# Editing a nanobody against an AbrB family regulator

The target was an AbrB family transcriptional regulator from Pandoraea, possibly one domain of it.

Target sequence: MMAVRSLSNTGDFMSSLKFVHRGCAVDIEIRARTMLWDITIEITPFDGVELITPFGPRKLKWPRTQEFAVLQNALVDEVCEAIDRRLVGG

Starting nanobody, numbered sequentially along the chain: QVQLVESGGGLVQPGGSLRLSCVDSRSNSSYYLNNWYRQAPGKERELVAALQPGGSTAYADSVKGRFTISRDNAKNTVYLQMRDLKPEDTAVYYCNLQGRLFSDDGPWGQGTQVTVSS

Here is the predicted structure of the unmutated complex.
Amino acid sequence: MMAVRSLSNTGDFMSSLKFVHRGCAVDIEIRARTMLWDITIEITPFDGVELITPFGPRKLKWPRTQEFAVLQNALVDEVCEAIDRRLVGG
Amino acid sequence: QVQLVESGGGLVQPGGSLRLSCVDSRSNSSYYLNNWYRQAPGKERELVAALQPGGSTAYADSVKGRFTISRDNAKNTVYLQMRDLKPEDTAVYYCNLQGRLFSDDGPWGQGTQVTVSS
């Protein structure tokens, strides 16, 4: 199940995106700052899912040079790709 | 190994101008998001300007209209043109290359000191 929140571009915009990819729960929080997106990513494998290297919590700062939808799509793609690369069986 | 070299800082009076340069001798910085950060004593490092490979830019509100980020592809050099400098612009300025959203950034350079004082 995925929950997406989007607000107009003033003040403390915050969005939370949750989904499951190949047995891993992904929780992404994106907070708008003046020039940056503050991004927090947590990836938790469910039982029976083995990763070559476990994920630790990730915090990123990314300049706001692009629209939010472009950032969100790229981030989802990169997280899914990272999970795919770390699954046992590769 | 990636090595970023900042230059062009100095002492300047309020209202003056400086142009900072950032050169990476080992990579083609045109493929990266090119950032300028600054850090004043006792403060956290803050983003000042960013330039995407496609030419899109972002600026801190405090420097809009006064600072311009640009790139000379032939020289593999990113510039920060600073005009109408103010005492609050005093800081060490760092350039930074940023490649992928989920990946860690490369190392930081030593920075270049900008001091705006009468």

Every structure and outcome here was predicted by computer, and no binding was measured.

## Trial 1: p.Gln52Leu + p.Tyr59Ile + p.Arg100Tyr + p.Asp104Thr

Predicted binding was reduced relative to the starting design. The edits made CDR2 greasier and removed charges from CDR3, but neither design docked convincingly, so contacts could not explain the difference. The start remained the running best.

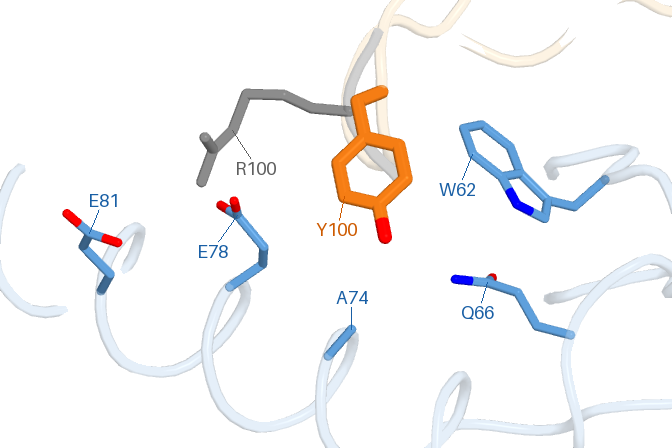
Close-up of p.Arg100Tyr with target Trp62, Glu78 and Glu81, showing the old side chain in gray, the new in orange and target residues in blue. Dashes in these pictures mark polar contacts in a single prediction; a bond that most other predictions lack is treated as absent in the text.

## Trial 2: p.Asn35Asp + p.Tyr59His + p.Phe102Pro

This variant was a poorer predicted binder than the start and was discarded. It added an acid to CDR1, shrank a CDR2 ring and removed a CDR3 aromatic. Its placement was too uncertain to reveal which mattered.

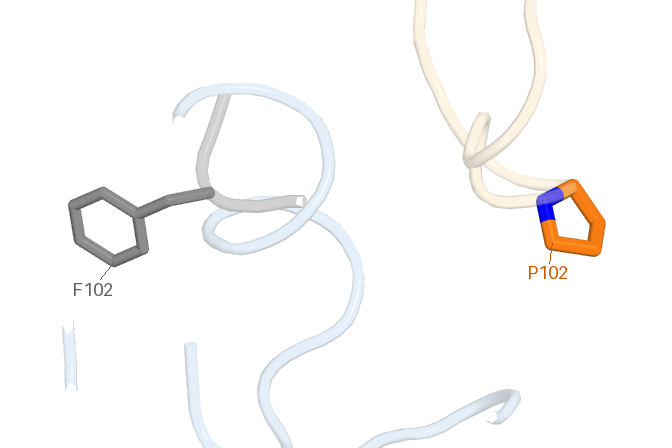
Close-up of p.Phe102Pro, with the old binder laid onto the new pose and no target residue near enough to draw.

## Trial 3: p.Ser56Gly + p.Leu101Pro

The modelled interaction got stronger, and this pair became the running best. A credible pose emerged, with Pro101 in CDR3 resting against target Leu60 and Glu78 and making a backbone hydrogen bond to target Arg58. Gly56 in CDR2 only grazed target Thr65. Proline restricts the backbone and may have steadied CDR3, although neither edit was tested alone.

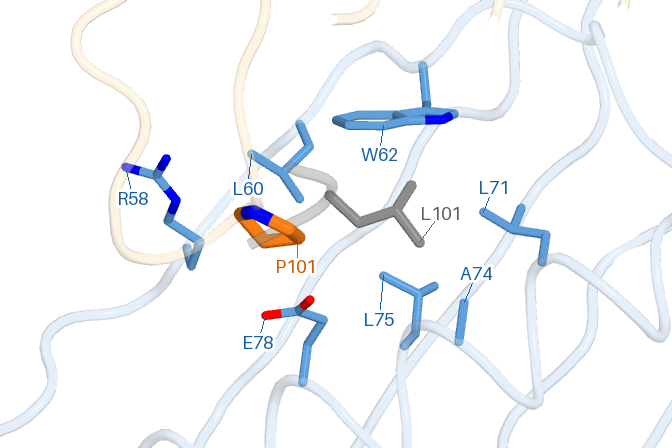
Close-up of p.Leu101Pro with target Arg58, Leu60, Trp62 and Glu78.

## Trial 4: p.Leu33Tyr + p.Pro53Arg + p.Ala58Ile

Predicted affinity rose, and all three edits were carried forward. In CDR1, Tyr33 kept leucine's packing against target Trp62 and Pro63, and added hydrogen bonds to target Thr65 and Gln66. In CDR2, Ala58 had touched only target Thr65, whereas the longer Ile58 also reached target Met35 and Arg64. Arg53 found no lasting partner.

Elsewhere, binder Tyr32 gained packing against target Trp62 and a hydrogen bond to target Glu78. The larger side chains at 33 and 58 plausibly helped by covering more surface.

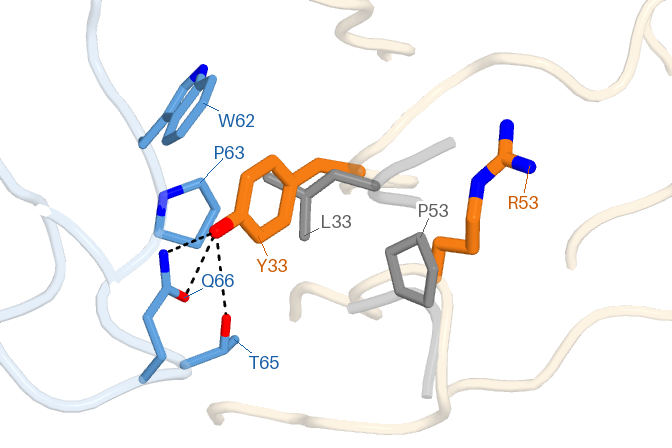
Close-up of p.Leu33Tyr + p.Pro53Arg with target Trp62, Pro63, Thr65 and Gln66.

## Trial 5: p.Tyr32Glu + p.Tyr33His

Predicted binding was essentially unchanged, so the running best stood. In CDR1, Glu32 still lay against target Trp62 but lost target Glu78, a fellow acid. His33 preserved tyrosine's contacts except the hydrogen bond to target Gln66. New CDR3 packing against target Trp62, Leu75 and Glu78 may have offset these losses.

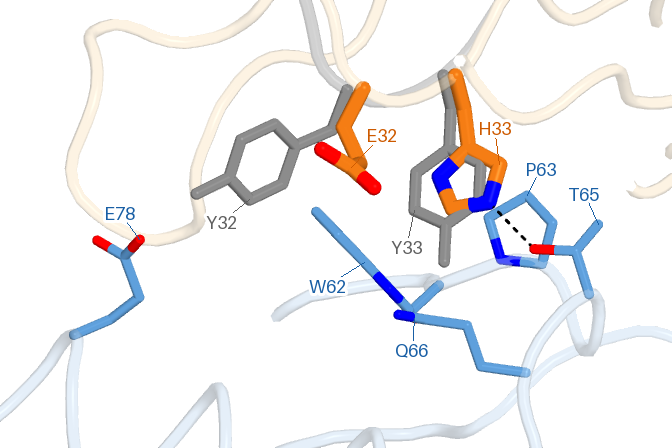
Close-up of p.Tyr32Glu + p.Tyr33His with target Trp62, Pro63, Thr65, Gln66 and Glu78.

## Trial 6: p.Arg100Tyr + p.Phe102Asp

These CDR3 edits were predicted to diminish binding greatly and were dropped. Phe102 had nestled among target Ile41, Ile43, Phe55, Arg58, Val79 and Ala82, whereas Asp102 merely brushed that arginine. Tyr100 leaned on target Glu78 without Arg100's salt bridges to target Glu78 and Glu81. A short, charged side chain is ill suited to a largely hydrophobic pocket, making Asp102 a likely contributor.

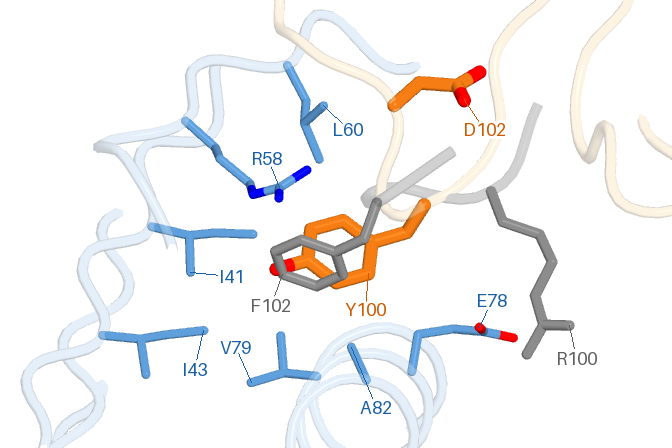
Close-up of p.Arg100Tyr + p.Phe102Asp with target Ile41, Ile43, Arg58, Glu78, Val79 and Ala82.

## Trial 7: p.Asn34Lys + p.Gln52Ser + p.Gly54Asp + p.Gly106Asn

Predicted binding improved, giving a new running best. In CDR2, Ser52 gave up glutamine's hydrogen bond to target Thr65 and most of its packing. Binder positions 34 (CDR1), 54 (CDR2) and 106 (CDR3) made no persistent contact before or after. The salt bridge to target Arg58 passed from binder Asp105 to Asp104. These contacts did not explain the gain.

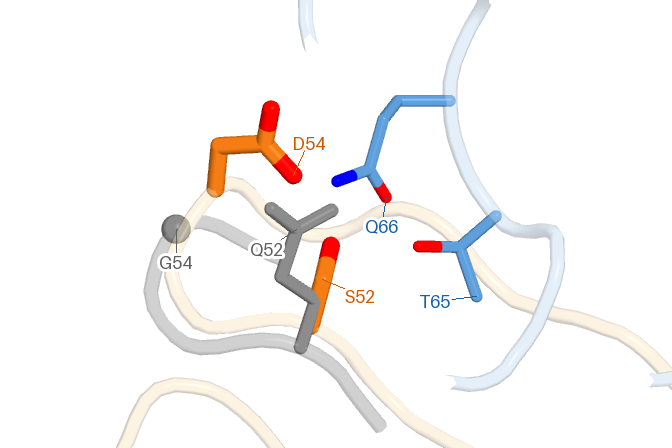
Close-up of p.Gln52Ser + p.Gly54Asp with target Thr65 and Gln66.

## Trial 8: p.Gly56Asn + p.Gly99Val

Predicted affinity fell sharply, and neither edit was kept. Asn56 in CDR2 gained a hydrogen bond to the backbone of target Thr65, while Val99 in CDR3, like glycine, scarcely met target Trp62. However, binder Tyr32 lost its hold on target Trp62 and Glu78. Glycine permits backbone shapes that other residues resist, so these replacements may have disturbed the loops.

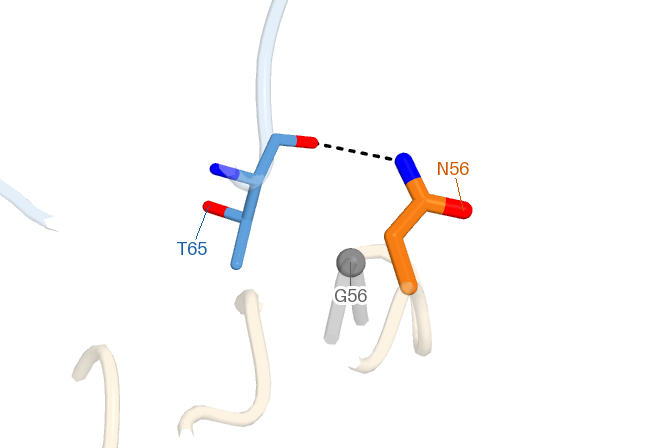
Close-up of p.Gly56Asn with target Thr65.

## Trial 9: p.Gly56Gln + p.Thr57Asn + p.Ile58Met + p.Pro101Tyr

The modelled interaction got much weaker, leaving the running best in place. In CDR2, Met58 retained isoleucine's partners, while Gln56 and Asn57 lost the faint contact with target Thr65. In CDR3, Tyr101 reached helical target residues Leu71, Ala74 and Leu75 but lost proline's backbone bond to target Arg58. Binder Tyr32 also left target Glu78. The bulky ring may have shifted CDR3 away from the target's strand.

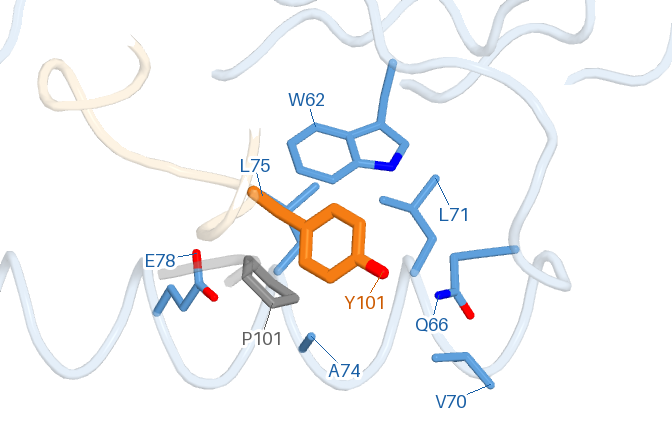
Close-up of p.Pro101Tyr with target Trp62, Leu71, Ala74 and Leu75, the old binder laid onto the new pose.

## Trial 10: p.Ala50Met + p.Arg100Asn

The result was a far poorer predicted binder, with no reliable pose, and it was set aside. Ala50 in CDR2 had sat against target Pro63, where methionine may not have fitted. Asn100 also removed the charge behind CDR3's salt bridges to target Glu78 and Glu81. The two effects could not be separated.

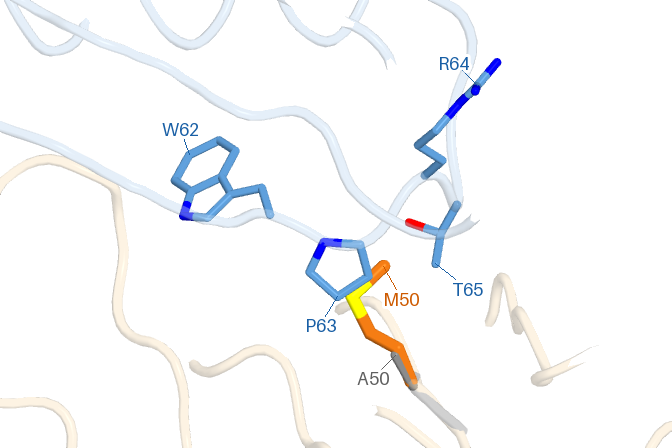
Close-up of p.Ala50Met with target Trp62, Pro63, Arg64 and Thr65, the variant laid onto the earlier design's pose.

## Trial 11: p.Ile58Ala + p.Pro101Val

Predicted binding was greatly reduced, so the running best held. Shortening CDR2's Ile58 to alanine forfeited target Met35 and Arg64. Val101 kept proline's contacts and added a backbone bond to target Glu78, yet binder Tyr32 lost target Trp62 and Glu78. Less hydrophobic coverage and a looser CDR3 were both plausible causes.

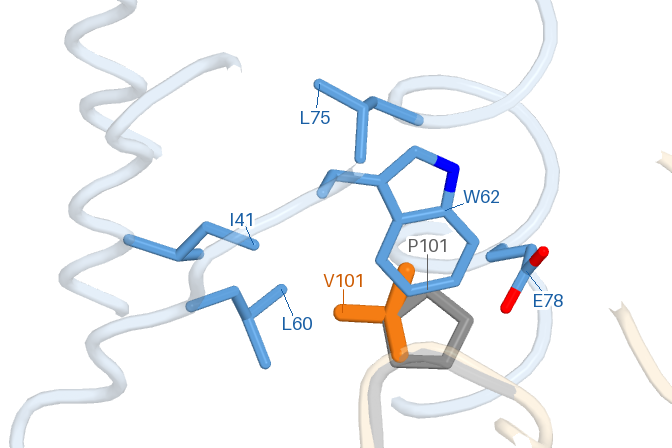
Close-up of p.Pro101Val with target Leu60, Trp62 and Glu78.

## Trial 12: p.Tyr33Thr + p.Ser52Gln + p.Thr57Tyr + p.Phe102Glu

Predicted affinity fell steeply, and the set was rejected. No dependable pose remained. Ser52 and Thr57 had only skimmed target Thr65, but Tyr33 had covered target Trp62 and Pro63, and Phe102 had occupied the hydrophobic pocket. Replacing both rings with polar side chains probably removed important packing.

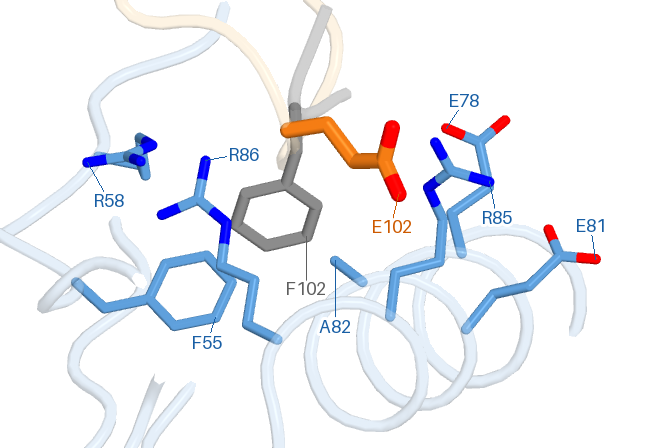
Close-up of p.Phe102Glu with target Phe55, Arg58, Glu78 and Ala82.

## Trial 13: p.Ser52Gln + p.Arg100Ala

This pair was predicted to diminish binding substantially and was not retained. Gln52 restored CDR2's hydrogen bond to target Thr65 and its packing against target Gln66. Ala100 in CDR3 lost the salt bridges and hardly reached target Glu78. The regained bond did not rescue the design, but the cost could not be assigned to either edit.

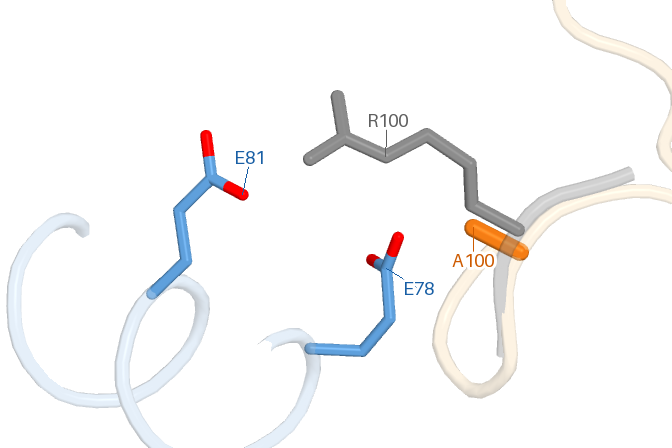
Close-up of p.Arg100Ala with target Glu78 and Glu81.

## Trial 14: p.Ile58Trp + p.Phe102Leu

The modelled interaction became far weaker, and the running best stayed. Both positions remained hydrophobic, yet the binder no longer settled into a trustworthy pose. Tryptophan may have been too bulky beside target Met35, Arg64 and Thr65, or leucine a poor match for the pocket that held phenylalanine's flat ring.

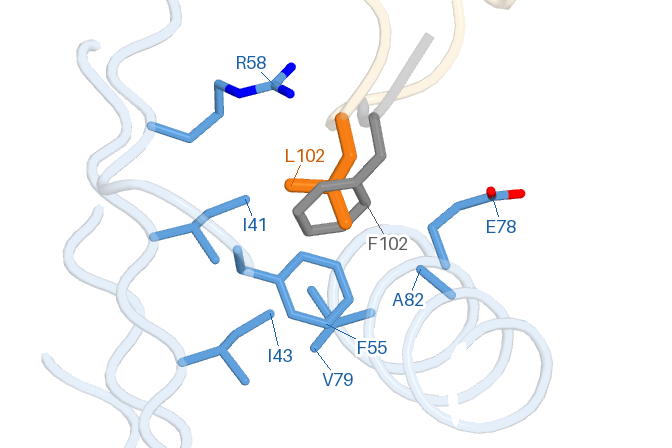
Close-up of p.Phe102Leu with target Ile41, Ile43, Phe55, Val79 and Ala82.

## Trial 15: p.Asn28Ile + p.Arg100Gly

This variant was a better predicted binder and became the running best. Position 28 in CDR1 had no stable contact before or after. Gly100 surrendered the salt bridges to target Glu78 and Glu81 and only grazed target Trp62, so those bridges were dispensable here.

Removing arginine also ended a like-charge approach to target Arg85, but alanine had removed that charge too, in a design that fared poorly. Glycine's backbone freedom, or an indirect effect of Ile28, may have made the difference.

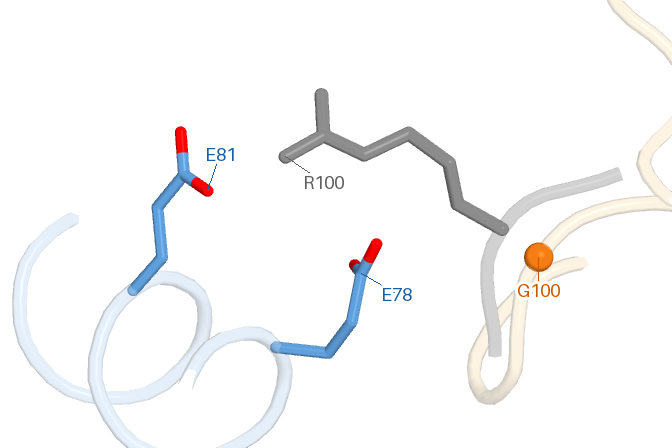
Close-up of p.Arg100Gly with target Glu78 and Glu81.

## Trial 16: p.Tyr33Val + p.Phe102Val

Predicted binding was reduced, and both edits were dropped. Val33 in CDR1 still packed against target Trp62 and Pro63. Val102 in CDR3 kept target Arg58 and Ala82 but lost target Ile41, Ile43, Phe55 and Val79, suggesting it was too short for the pocket. New CDR2 hydrogen bonds to target Thr65 and Gln66 did not compensate.

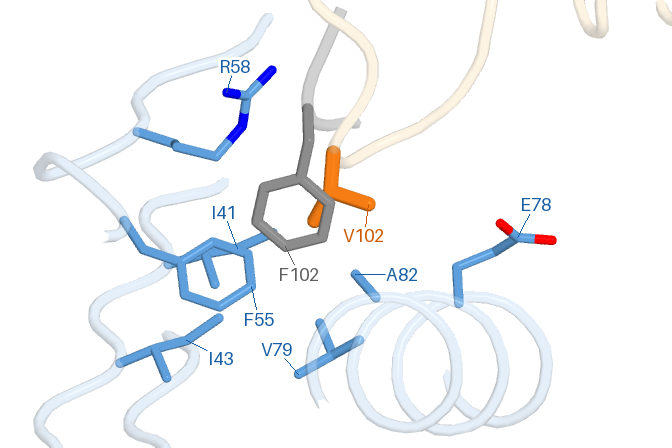
Close-up of p.Phe102Val with target Ile41, Ile43, Phe55, Arg58, Val79 and Ala82.

## Trial 17: p.Arg53Asn + p.Gly56Tyr + p.Gly100Ser + p.Asp104Thr

Predicted affinity fell, and the edits were not adopted. In CDR2, Asn53 lost arginine's slight contact with target Glu78, and Tyr56 only brushed target Thr65 and Gln66. In CDR3, Ser100 added little, while neutral Thr104 lost the salt bridge to target Arg58. That missing charge pair and the loss of flexible glycines may each have contributed.

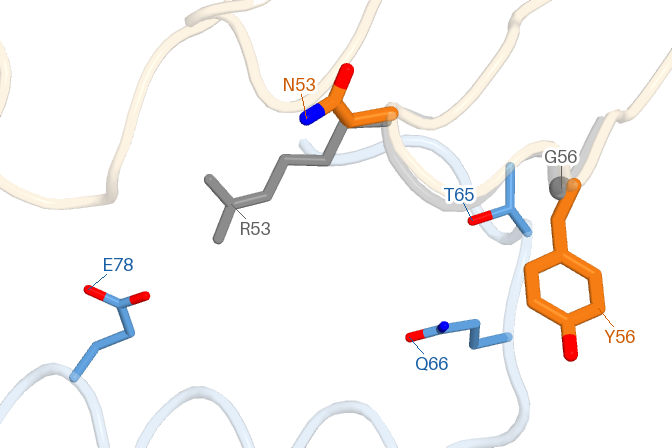
Close-up of p.Arg53Asn + p.Gly56Tyr with target Thr65, Gln66 and Glu78.

## The final design

The overall best came from trial 15 and combined the edits of trials 3, 4, 7 and 15. It was a far better predicted binder than the start, with a confidently modelled interface.

Final sequence: QVQLVESGGGLVQPGGSLRLSCVDSRSISSYYYKNWYRQAPGKERELVAALSRDGGTIYADSVKGRFTISRDNAKNTVYLQMRDLKPEDTAVYYCNLQGGPFSDDNPWGQGTQVTVSS

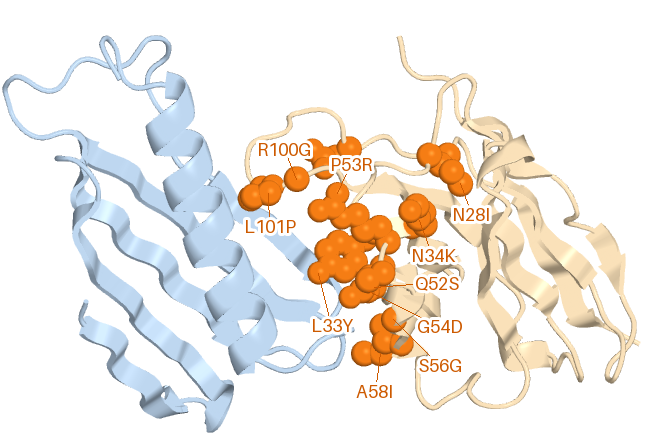
The final complex, with the target pale blue, the binder pale orange and side chains that differ from the start as orange spheres.

## What this target wants from a binder

The predictions favor phenylalanine at binder position 102, in the pocket formed by target Ile41, Ile43, Phe55, Arg58, Val79 and Ala82. Every variant replacing it fared worse, although each carried other edits. Around it, they favor Pro101 and Ser103 making backbone bonds to target Arg58, an acid at 104 pairing with that arginine, and Gln98 bonding to the backbone of target Lys61.

Along target Trp62 and Pro63, the predictions favor Tyr32 and a ring at 33, though Glu32 with His33 was tolerated. A small residue at 50 and a medium hydrophobic one at 58 appear to suit the surface around target Met35 and Pro63, supported by framework Leu47 and Ala60.

The modelled results argue against charged or smaller residues at 102, extra bulk at 50, 58 or 101, and replacing the glycines at 56, 99 and 100. Added hydrogen bonds to target Thr65 were no reliable route to stronger predicted binding.